Q: The target is an HTH marR-type domain-containing protein from Actinomycetes.

Target sequence: MNTAFGSRLGRTLGNDALMTTAQRRRSARTEGPTADQIEAVSRASRALVGIAASSIASVVDDVTVPQWRVLVMVDTRGPLNLAAVAAGLDVNPSNASRICDRLIKAGWLDRRESPTDRRNITLSLTADGRRLVTKVVRHRRRAITKALRGMAPRDRELVATAFDQFAAACGEPAEDAVSLIWPGGW

Starting minibinder: SEEKFDEIEKYEFYQTVKALASFLIEWGEMSEEDAEKLLSRIKNSNLEEAQKLASDFLEKYFQ

In silico complex, binder last:
């Protein structure tokens, strides 16, 4: 009578209940993203990578990657001097000068004297350069538009909100049109 | 020199192909062996050839 009463009730029952409760609470609190969540984001990222790659494919026969970065930078920020281009590319001025010279020779970029100081040279897009940038932006917008049109209007807003939140979590702030034109890191 | 500058632009094609190929391998659409062969060809080519190889790769897998 005495031994079975004490041993059976005290230790096993209380310990299992406390460990199970604490384990569940600790698991919910410290548990990372689920496998389903990671896979869903991975599928979406594949679609976005495909759109970005397809958009770049439309111009890669005409320009190199650093040349493309210059064209987008000038389109977005307006006319820039060579020092600003070198800073934006994170390259020395000599390399920036050679990239810009190739773009000028190809007819994508103009070199002009500054309207306020003839010794300051500015770089701006030609009409052809602007058309090349517009072609890529339209290609990307068409692909995104097609995907969103395949969704109910209510779901489009959910996707937009979710992608804004995900971009913020990745450490990228909400961006102006500049950042949306140039696909993230190659 | 012009050849040193060409190496910098070639390096960017190499990095672009490497990044996209890694996604294709993960997706099961490209083997590691085929990616390694392509990257080696880009590394051992001149800039004009590297640009062509990168363009062909993009067309094959992303168009």
């Amino acid at each position: 009578m005495n031994t079975a009463f004490g041993s059976r009730l005290g230790r096993t029952l209380g310990n299992d209940a406390l460990m199970t409760t604490a384990q569940r609470r600790r698991s919910a609190r410290t548990e990372g993203p689920t496998a389903d969540q990671i896979e869903a984001v991975s599928r979406a990222s594949r679609a976005l990578v495909g759109i970005a790659a397809s958009s770049i494919a439309s111009v890669v026969d005409d320009v190199t990657v650093p040349q493309w970065r210059v064209l987008v930078m000038v389109d977005t920020r307006g006319p820039l001097n060579l020092a600003a281009v070198a800073a934006g590319l994170d390259v020395n001025p000599s390399n920036a000068s050679r990239i810009c010279d190739r773009l000028i020779k190809a007819g994508w970029l103009d070199r002009r004297e500054s309207p306020t100081d003839r010794r300051n040279i500015t770089l701006s897009l030609t009409a052809d350069g602007r058309r090349l940038v517009t072609k890529v932006v339209r290609h990307r917008r068409r692909a995104i538009t097609k995907a969103l049109r395949g969704m109910a209007p209510r779901d489009r807003e959910l996707v937009a909100t979710a992608f804004d939140q995900f971009a913020a979590a990745c450490g990228e702030p909400a961006e102006d049109a500049v950042s949306l034109i140039w696909p993230g890191g190659w | 020199s012009e050849e040193k500058f060409d190496e910098i632009e070639k390096y960017e094609f190499y990095q672009t192909v490497k990044a996209l190929a890694s996604f294709l391998i993960e997706w099961g659409e490209m083997s590691e062996e085929d990616a390694e062969k392509l990257l080696s060809r880009i590394k051992n080519s001149n800039l004009e050839e590297a640009q062509k190889l990168a363009s062909d790769f993009l067309e094959k897998y992303f168009q």

A: All structures and effects on binding discussed here are computed predictions, not measurements.

Q: The first step is L58S+Q63K. Binder Leu58, in helix 3, rests against target Ala57 and Val60, and the terminal Gln63 against Ala57. How does predicted affinity change?

A: It falls, so the starting design stays. The variant cannot be placed reliably on the target. Serine may be too small and polar for that hydrophobic patch, though Q63K could contribute.

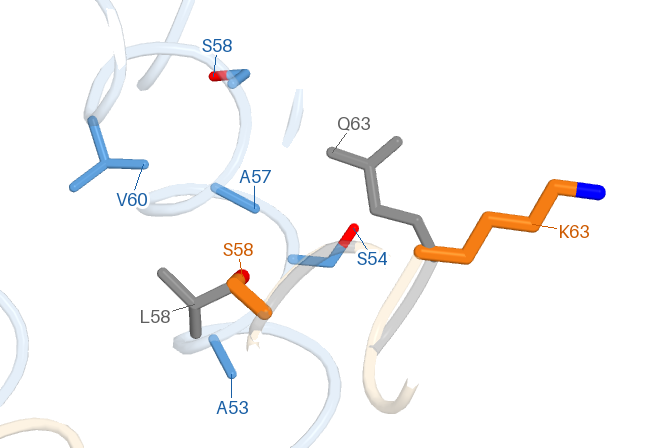
L58S+Q63K overlaid on the earlier pose near target Ala57 and Val60, with old side chains gray, new ones orange and target residues blue. Throughout, dashed lines are the polar contacts of just the one model drawn; a bond that most other predictions lack is treated as absent in the text.

Q: Binder Glu2, in helix 1, forms salt bridges with target Arg98 and Arg102, while Phe62, in helix 3, covers target Gly50 and Ala53. Is E2D+F62M enhancing, neutral or detrimental?

A: Detrimental, by prediction, and the binding geometry is uncertain. Aspartate has less reach toward the arginines, and methionine lacks a flat ring to lay over small residues. Either could matter.

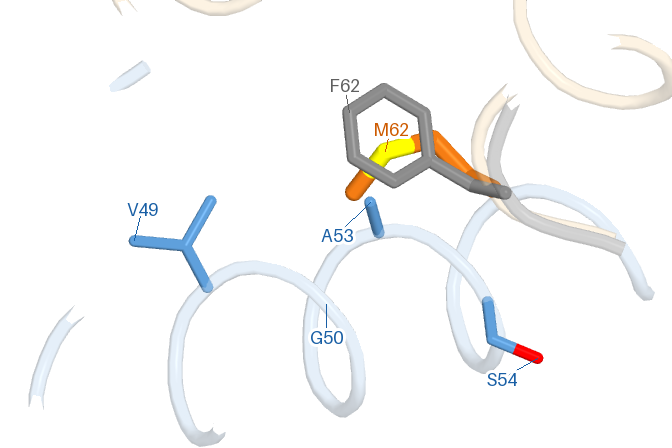
F62M superimposed on the earlier pose, beside target Gly50 and Ala53.

Q: Binder Lys4 in helix 1 and Glu59 in helix 3 have no lasting target contacts. Is the K4E+E59K variant a weaker or stronger partner?

A: Much stronger, the prediction suggests, and it becomes the best design so far. Lys59 forms a salt bridge with target Asp61, although binder Glu2 loses its bridge to Arg98. Turning a like charge into an opposite one probably helps, but K4E's share is unknown.

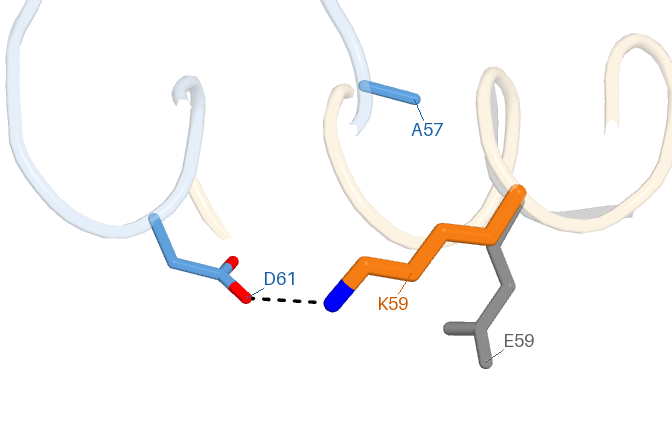
E59K with target Ala57 and Asp61.

Q: In binder helix 1, Thr16 grazes target Val65 and Trp182, and Trp27 lies against target Arg46 and Val49. Is T16I+W27K favourable or unfavourable for binding?

A: Strongly unfavourable, as modelled. Ile16 settles against Val65, but Lys27 holds no stable contact, and binder Glu29 loses its salt bridge to Arg46. The likely cost is trading a broad ring for a positive charge near an arginine.

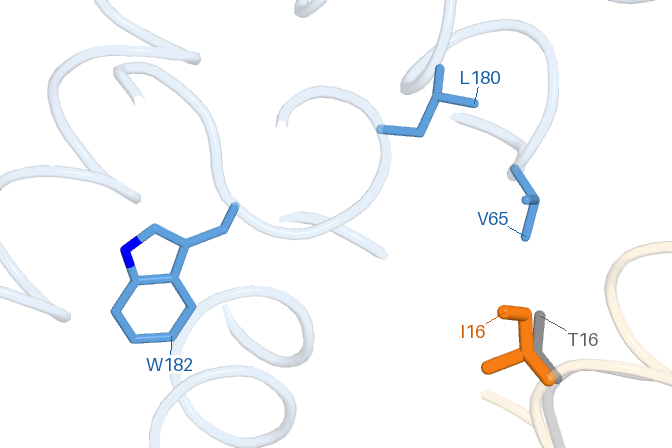
T16I with target Val65, Leu180 and Trp182.

Q: Binder Glu2 now pairs with target Arg102, and Phe13, in helix 1, nestles against target Val60, Thr64 and Val65. Is E2Y+F13N a gain-of-affinity change?

A: No, it greatly reduces predicted affinity. Tyr2 finds no steady partner, and Asn13 only skims target Thr64, Val65 and Pro66. New contacts elsewhere apparently cannot make up for the lost salt bridge and aromatic packing.

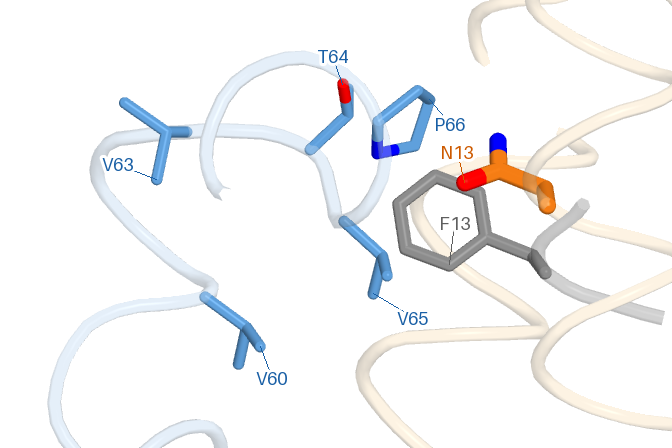
F13N with target Val60, Thr64, Val65 and Pro66.

Q: Binder Ile8, in helix 1, brushes target Asn95, and loop residue Glu29 pairs with target Arg46. Does I8E+E29Q gain or lose affinity?

A: It gains predicted affinity, and both replacements carry forward. The contacts don't explain why: Glu8 still just brushes Asn95, Gln29 gives up the salt bridge, and binder Phe5 loses its contact with Asn95.

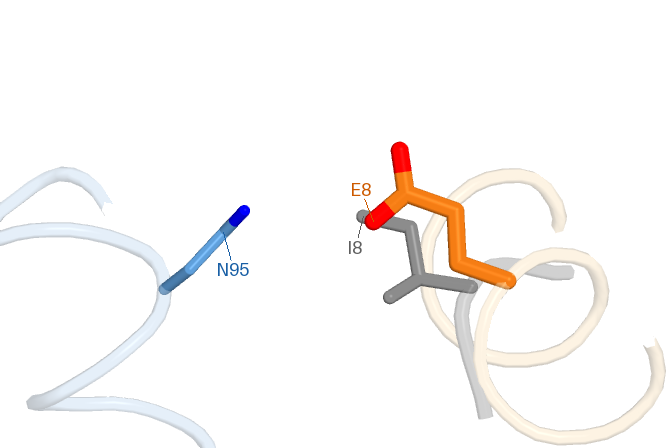
I8E beside target Asn95.

Q: In binder helix 1, Glu12 leans on target Val65 and Pro66, and Phe23 on target Val49. What happens to predicted affinity with E12K+F23V?

A: It falls steeply, and no dependable arrangement emerges. Valine may be too short to reach Val49, and lysine may be unwelcome near target Arg69.

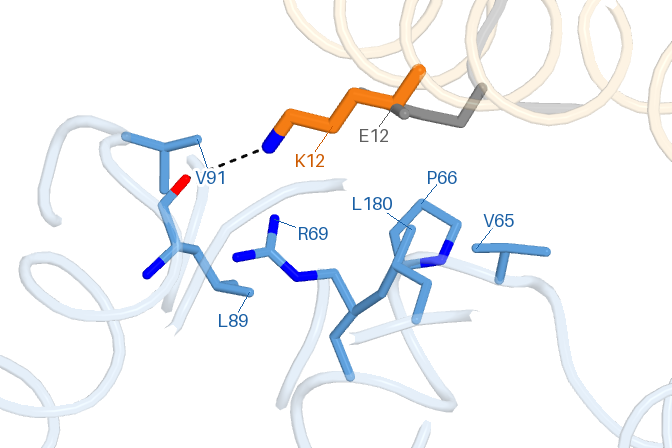
E12K with target Val65, Pro66 and Arg69.

Q: Binder Trp27 covers target Arg46 and Val49. Binder Phe62 lies over target Gly50, Ala53 and Ser54, with a backbone hydrogen bond to Ser54. How would you classify W27D+F62T?

A: Highly detrimental to predicted binding, with no trustworthy placement. Exchanging both large aromatics for small polar residues plausibly strips much of the packing from this target helix.

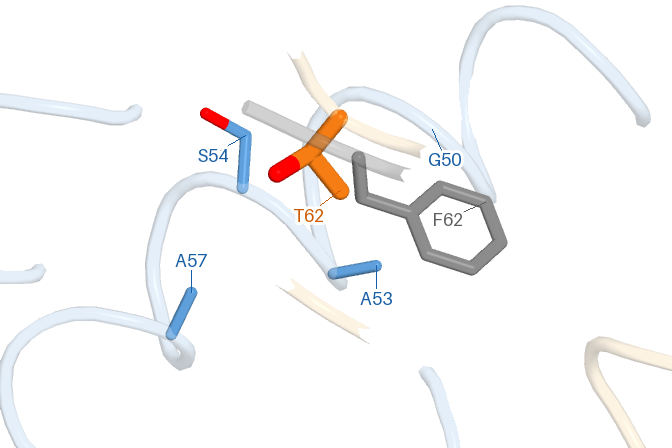
F62T with target Gly50, Ala53 and Ser54.

Q: Binder Thr16 lightly touches target Val65 and Leu180, while binder Leu58 sits on Ala57 and Val60. Does T16M+L58F make a weaker or stronger partner?

A: A far weaker one, according to the prediction. Yet Met16 meets Val65, and Phe58 spreads across target Ala53, Ile56, Ala57 and Val60. Binder Leu20 loses touch with target Ile181, so the extra bulk may shift the fit, but the contacts offer no clear explanation.

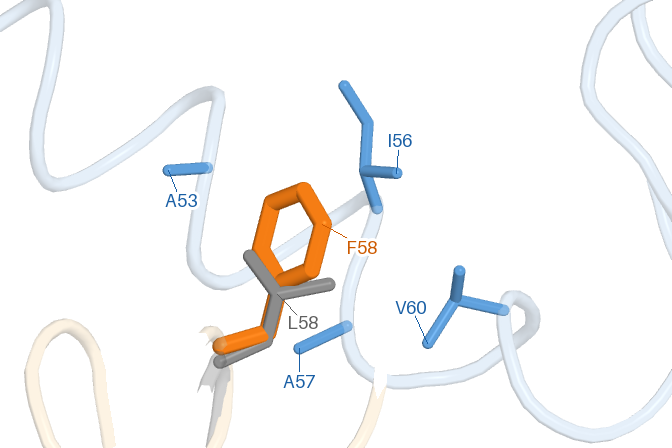
L58F with target Ala53, Ile56, Ala57 and Val60.

Q: Binder Gln51, in helix 3, hydrogen-bonds to the target backbone at Val60, Asp61 and Val63, and binder Glu12 contacts Val65 and Pro66. Is E12G+Q51E favourable or unfavourable?

A: Very unfavourable in the computed ranking, with the pose unresolved. Glutamate lacks the amide that lets glutamine donate hydrogen bonds to backbone carbonyls, and it brings negative charge near target Asp61. Glycine may also loosen helix 1.

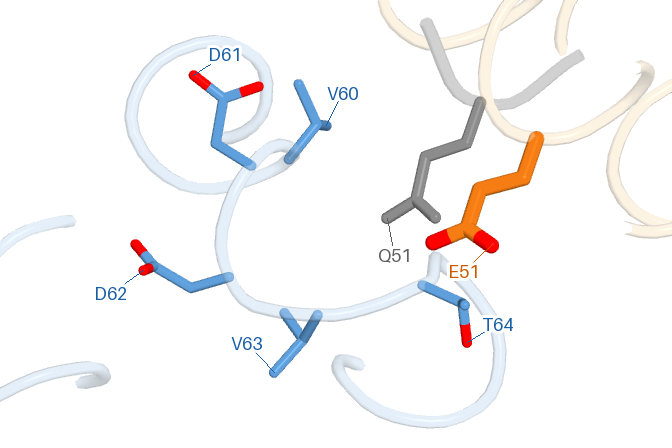
Q51E with target Val60, Asp61, Asp62 and Val63.

Q: Binder Glu2 bridges to target Arg102, and Ser55, in helix 3, hydrogen-bonds to target Asp61. Does E2K+S55E bring a gain in affinity?

A: No, predicted affinity drops sharply. The new contacts are uncertain, but each replacement would put like charges together, so repulsion is a reasonable guess.

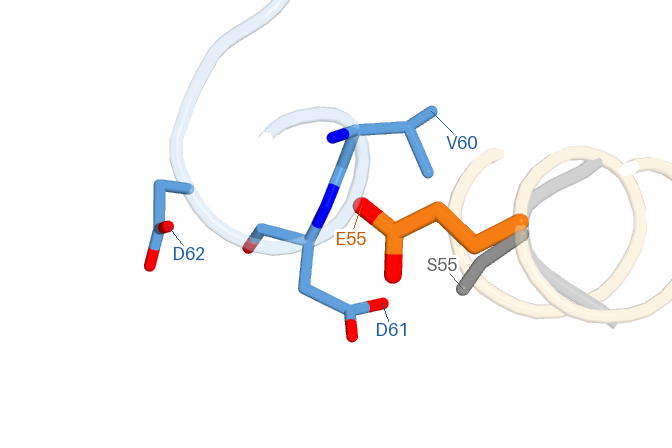
S55E laid onto the earlier pose, near target Val60, Asp61 and Asp62.

Q: Binder Phe13 presses on target Thr64 and Val65, and binder Trp27 on Arg46 and Val49. Tell me whether F13V+W27E gains or loses affinity.

A: It loses a great deal of predicted affinity and has no well-defined position on the target. Probably neither valine nor glutamate supplies the broad surface of the ring it replaces, though their effects cannot be separated.

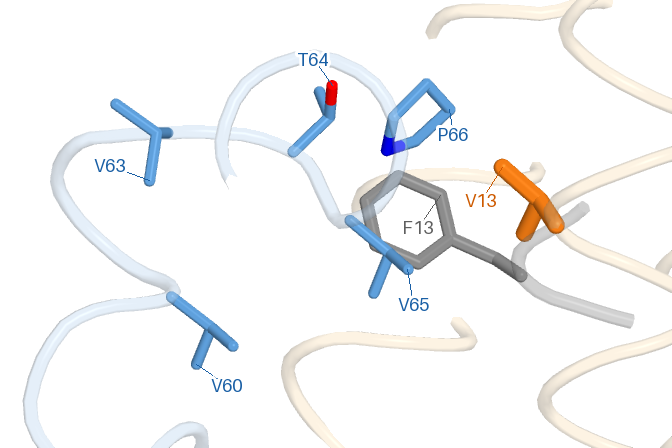
F13V with target Val60, Thr64 and Val65.

Q: Binder Phe5, in helix 1, lies against target Arg98, Ile99 and Arg102, while binder Thr16 grazes Val65 and Leu180. Describe the change in predicted affinity with F5V+T16L.

A: It rises, making this the best design so far. Val5 keeps those partners and adds target Asn95, while Leu16 only brushes target Ile56 and Val65. New hydrogen bonds join binder Glu4 to Asn95 and binder Glu9 to Gln67, and the backbone bond of binder Ser1 moves from Arg98 to Asn95. Binder Leu20 and Gln51 lose their contacts with Ile181 and Val63, respectively. The smaller valine may let helix 1 seat better, but the credit belongs to the pair.

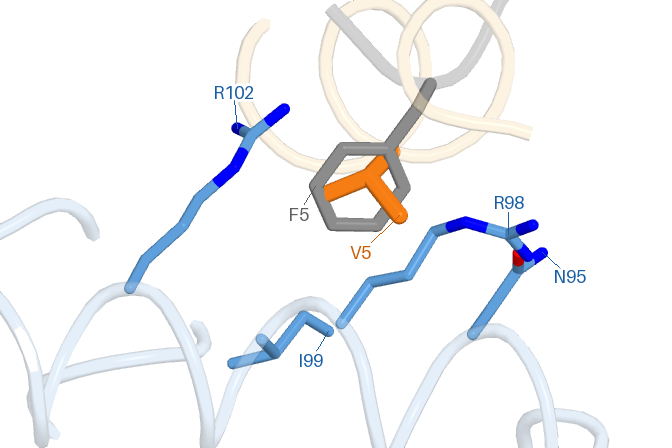
F5V with target Asn95, Arg98, Ile99 and Arg102.

Q: Binder Glu4 now bonds to target Asn95, and binder Trp27 still covers Arg46 and Val49. Is E4L+W27Y enhancing, neutral or detrimental?

A: Detrimental, as computed. Leu4 hardly reaches Asn95, binder Ser1 loses its bond there too, and Tyr27 keeps Arg46 but not Val49. Both the missing hydrogen bonds and the smaller ring may count.

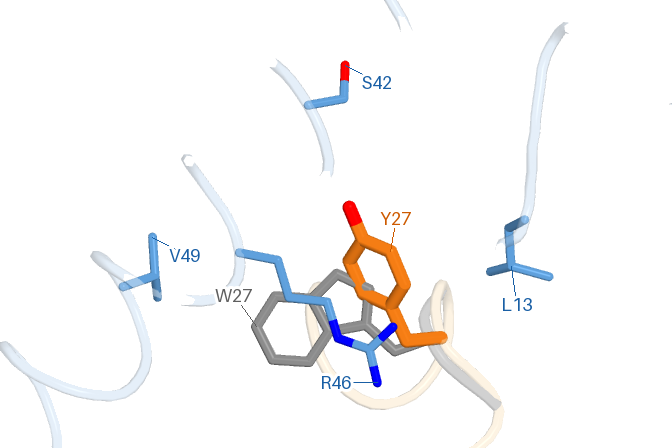
W27Y with target Arg46 and Val49.

Q: Binder Glu9, in helix 1, hydrogen-bonds to target Thr64 and Gln67, rests on Thr64 and Pro66, and pairs with Arg102. Binder Glu12 lies on Val65 and Pro66. Is the E9G+E12A variant weaker or stronger?

A: Apparently neither: predicted affinity is about level, and the best design so far stays. Gly9 only skims Pro66, while Ala12 keeps both partners. Binder Leu47 gains contact with target Thr64, and binder Gln51 adds bonds to the target backbone, which may offset the loss of Glu9.

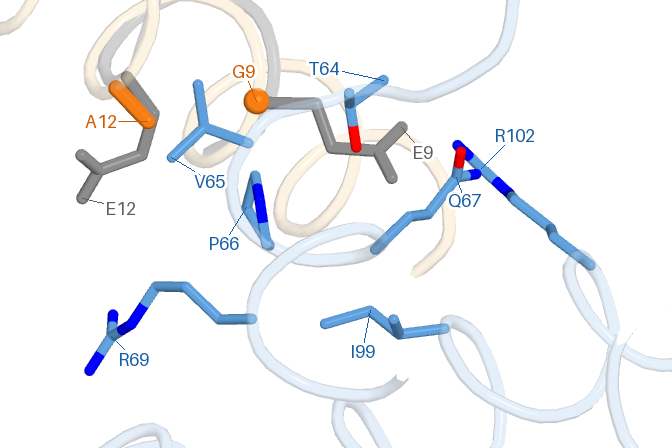
E9G+E12A with target Thr64, Val65, Pro66, Gln67 and Arg102.

Q: At the binder's tip, Ser1 makes a backbone hydrogen bond to target Asn95, while in helix 3 Leu58 contacts target Ala57 and Val60. Is S1W+L58I favourable or unfavourable?

A: Markedly unfavourable for predicted binding. Trp1 leans on target Arg98, and binder positions 1 and 4 lose their bonds to Asn95, though Glu8 gains one. Ile58 retains only Ala57. Its different branching may fit poorly, or tryptophan may disturb the start of helix 1.

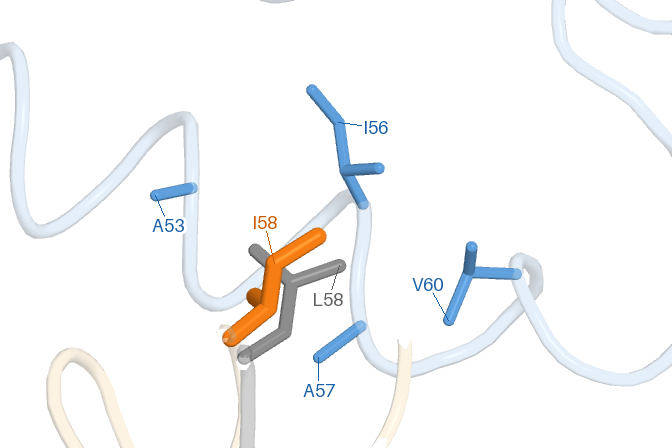
L58I with target Ala57 and Val60.

Q: Binder Phe13 sits against target Val60, Thr64 and Val65, and binder Leu58 against Ala57 and Val60. Is F13Y+L58K a gain-of-affinity step?

A: No, expected affinity is far lower, and the complex cannot be modelled with confidence. Lysine would put a charge on a hydrophobic patch, and tyrosine's hydroxyl may lack room or a partner.

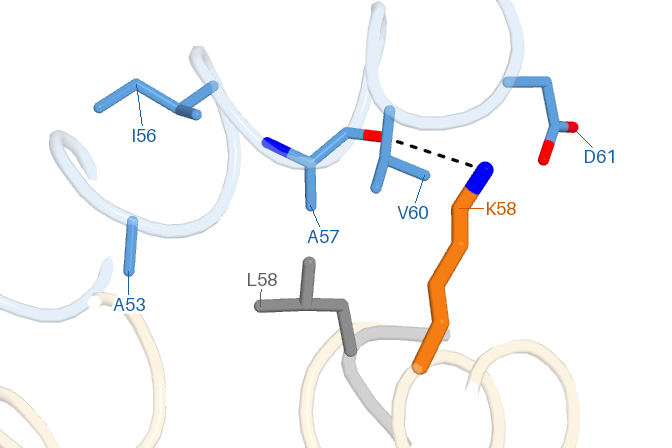
L58K with target Ile56, Ala57, Val60 and Asp61.

Q: Binder Glu12 touches target Val65 and Pro66, and binder Lys59 pairs with Asp61. Does E12I+K59H gain or lose affinity?

A: It loses heavily in the prediction. Ile12 keeps the same partners, but His59 rests on target Ala57 without the salt bridge, and binder Ser1 and Glu4 lose their bonds to Asn95. Histidine is mostly uncharged, so this fits a preference for positive charge at position 59, without ruling out harm from E12I.

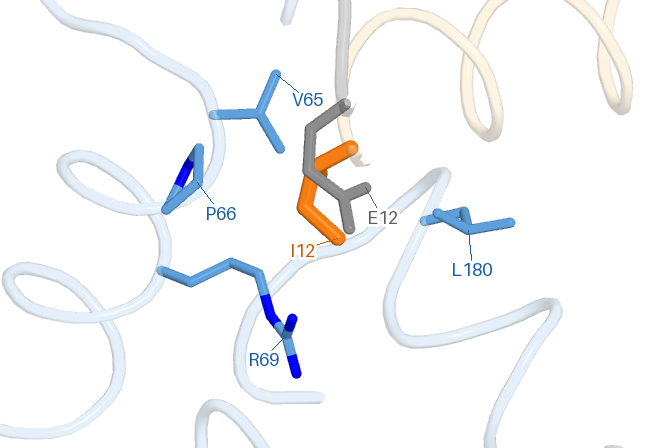
E12I with target Val65, Pro66 and Arg69.

Q: Which design ranks highest overall?

A: The one carrying K4E+F5V+I8E+T16L+E29Q+E59K. It is predicted to bind far better than the start, with a confidently modelled interface.

Its sequence: SEEEVDEEEKYEFYQLVKALASFLIEWGQMSEEDAEKLLSRIKNSNLEEAQKLASDFLKKYFQ

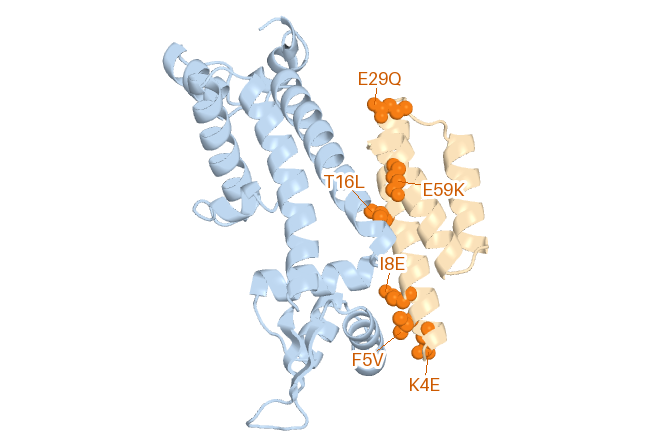
The whole final complex, with the target pale blue, the binder pale orange and side chains that differ from the start as orange spheres.

Q: What does this target want from a binder?

A: Replacements come in pairs here, so preferences at single positions are inferences. The predictions favour hydrophobic cover from target Arg46 to Val65, supplied by binder aromatics Phe13, Phe23, Trp27 and Phe62, together with Leu58 and the unvaried Leu20. Shape seems to matter, since even variants with isoleucine or phenylalanine at position 58 rank far lower.

Around that core, they favour matched polar groups. Binder Lys59 and Ser55 engage target Asp61, the amide of binder Gln51 bonds to the nearby backbone, and the binder's acidic Glu2 and Asp6 face target Arg102. Compact Val5, paired with Leu16, suits the binder's first helix, as do hydrogen bonds to target Asn95. Not every contact appears essential: binder Glu9, Glu12 and Glu29 are each replaced in a variant with no predicted net loss.

The predictions argue against shrinking the core aromatics, putting charges on the hydrophobic patch, or placing acids near target Asp61 and bases near the target's arginines.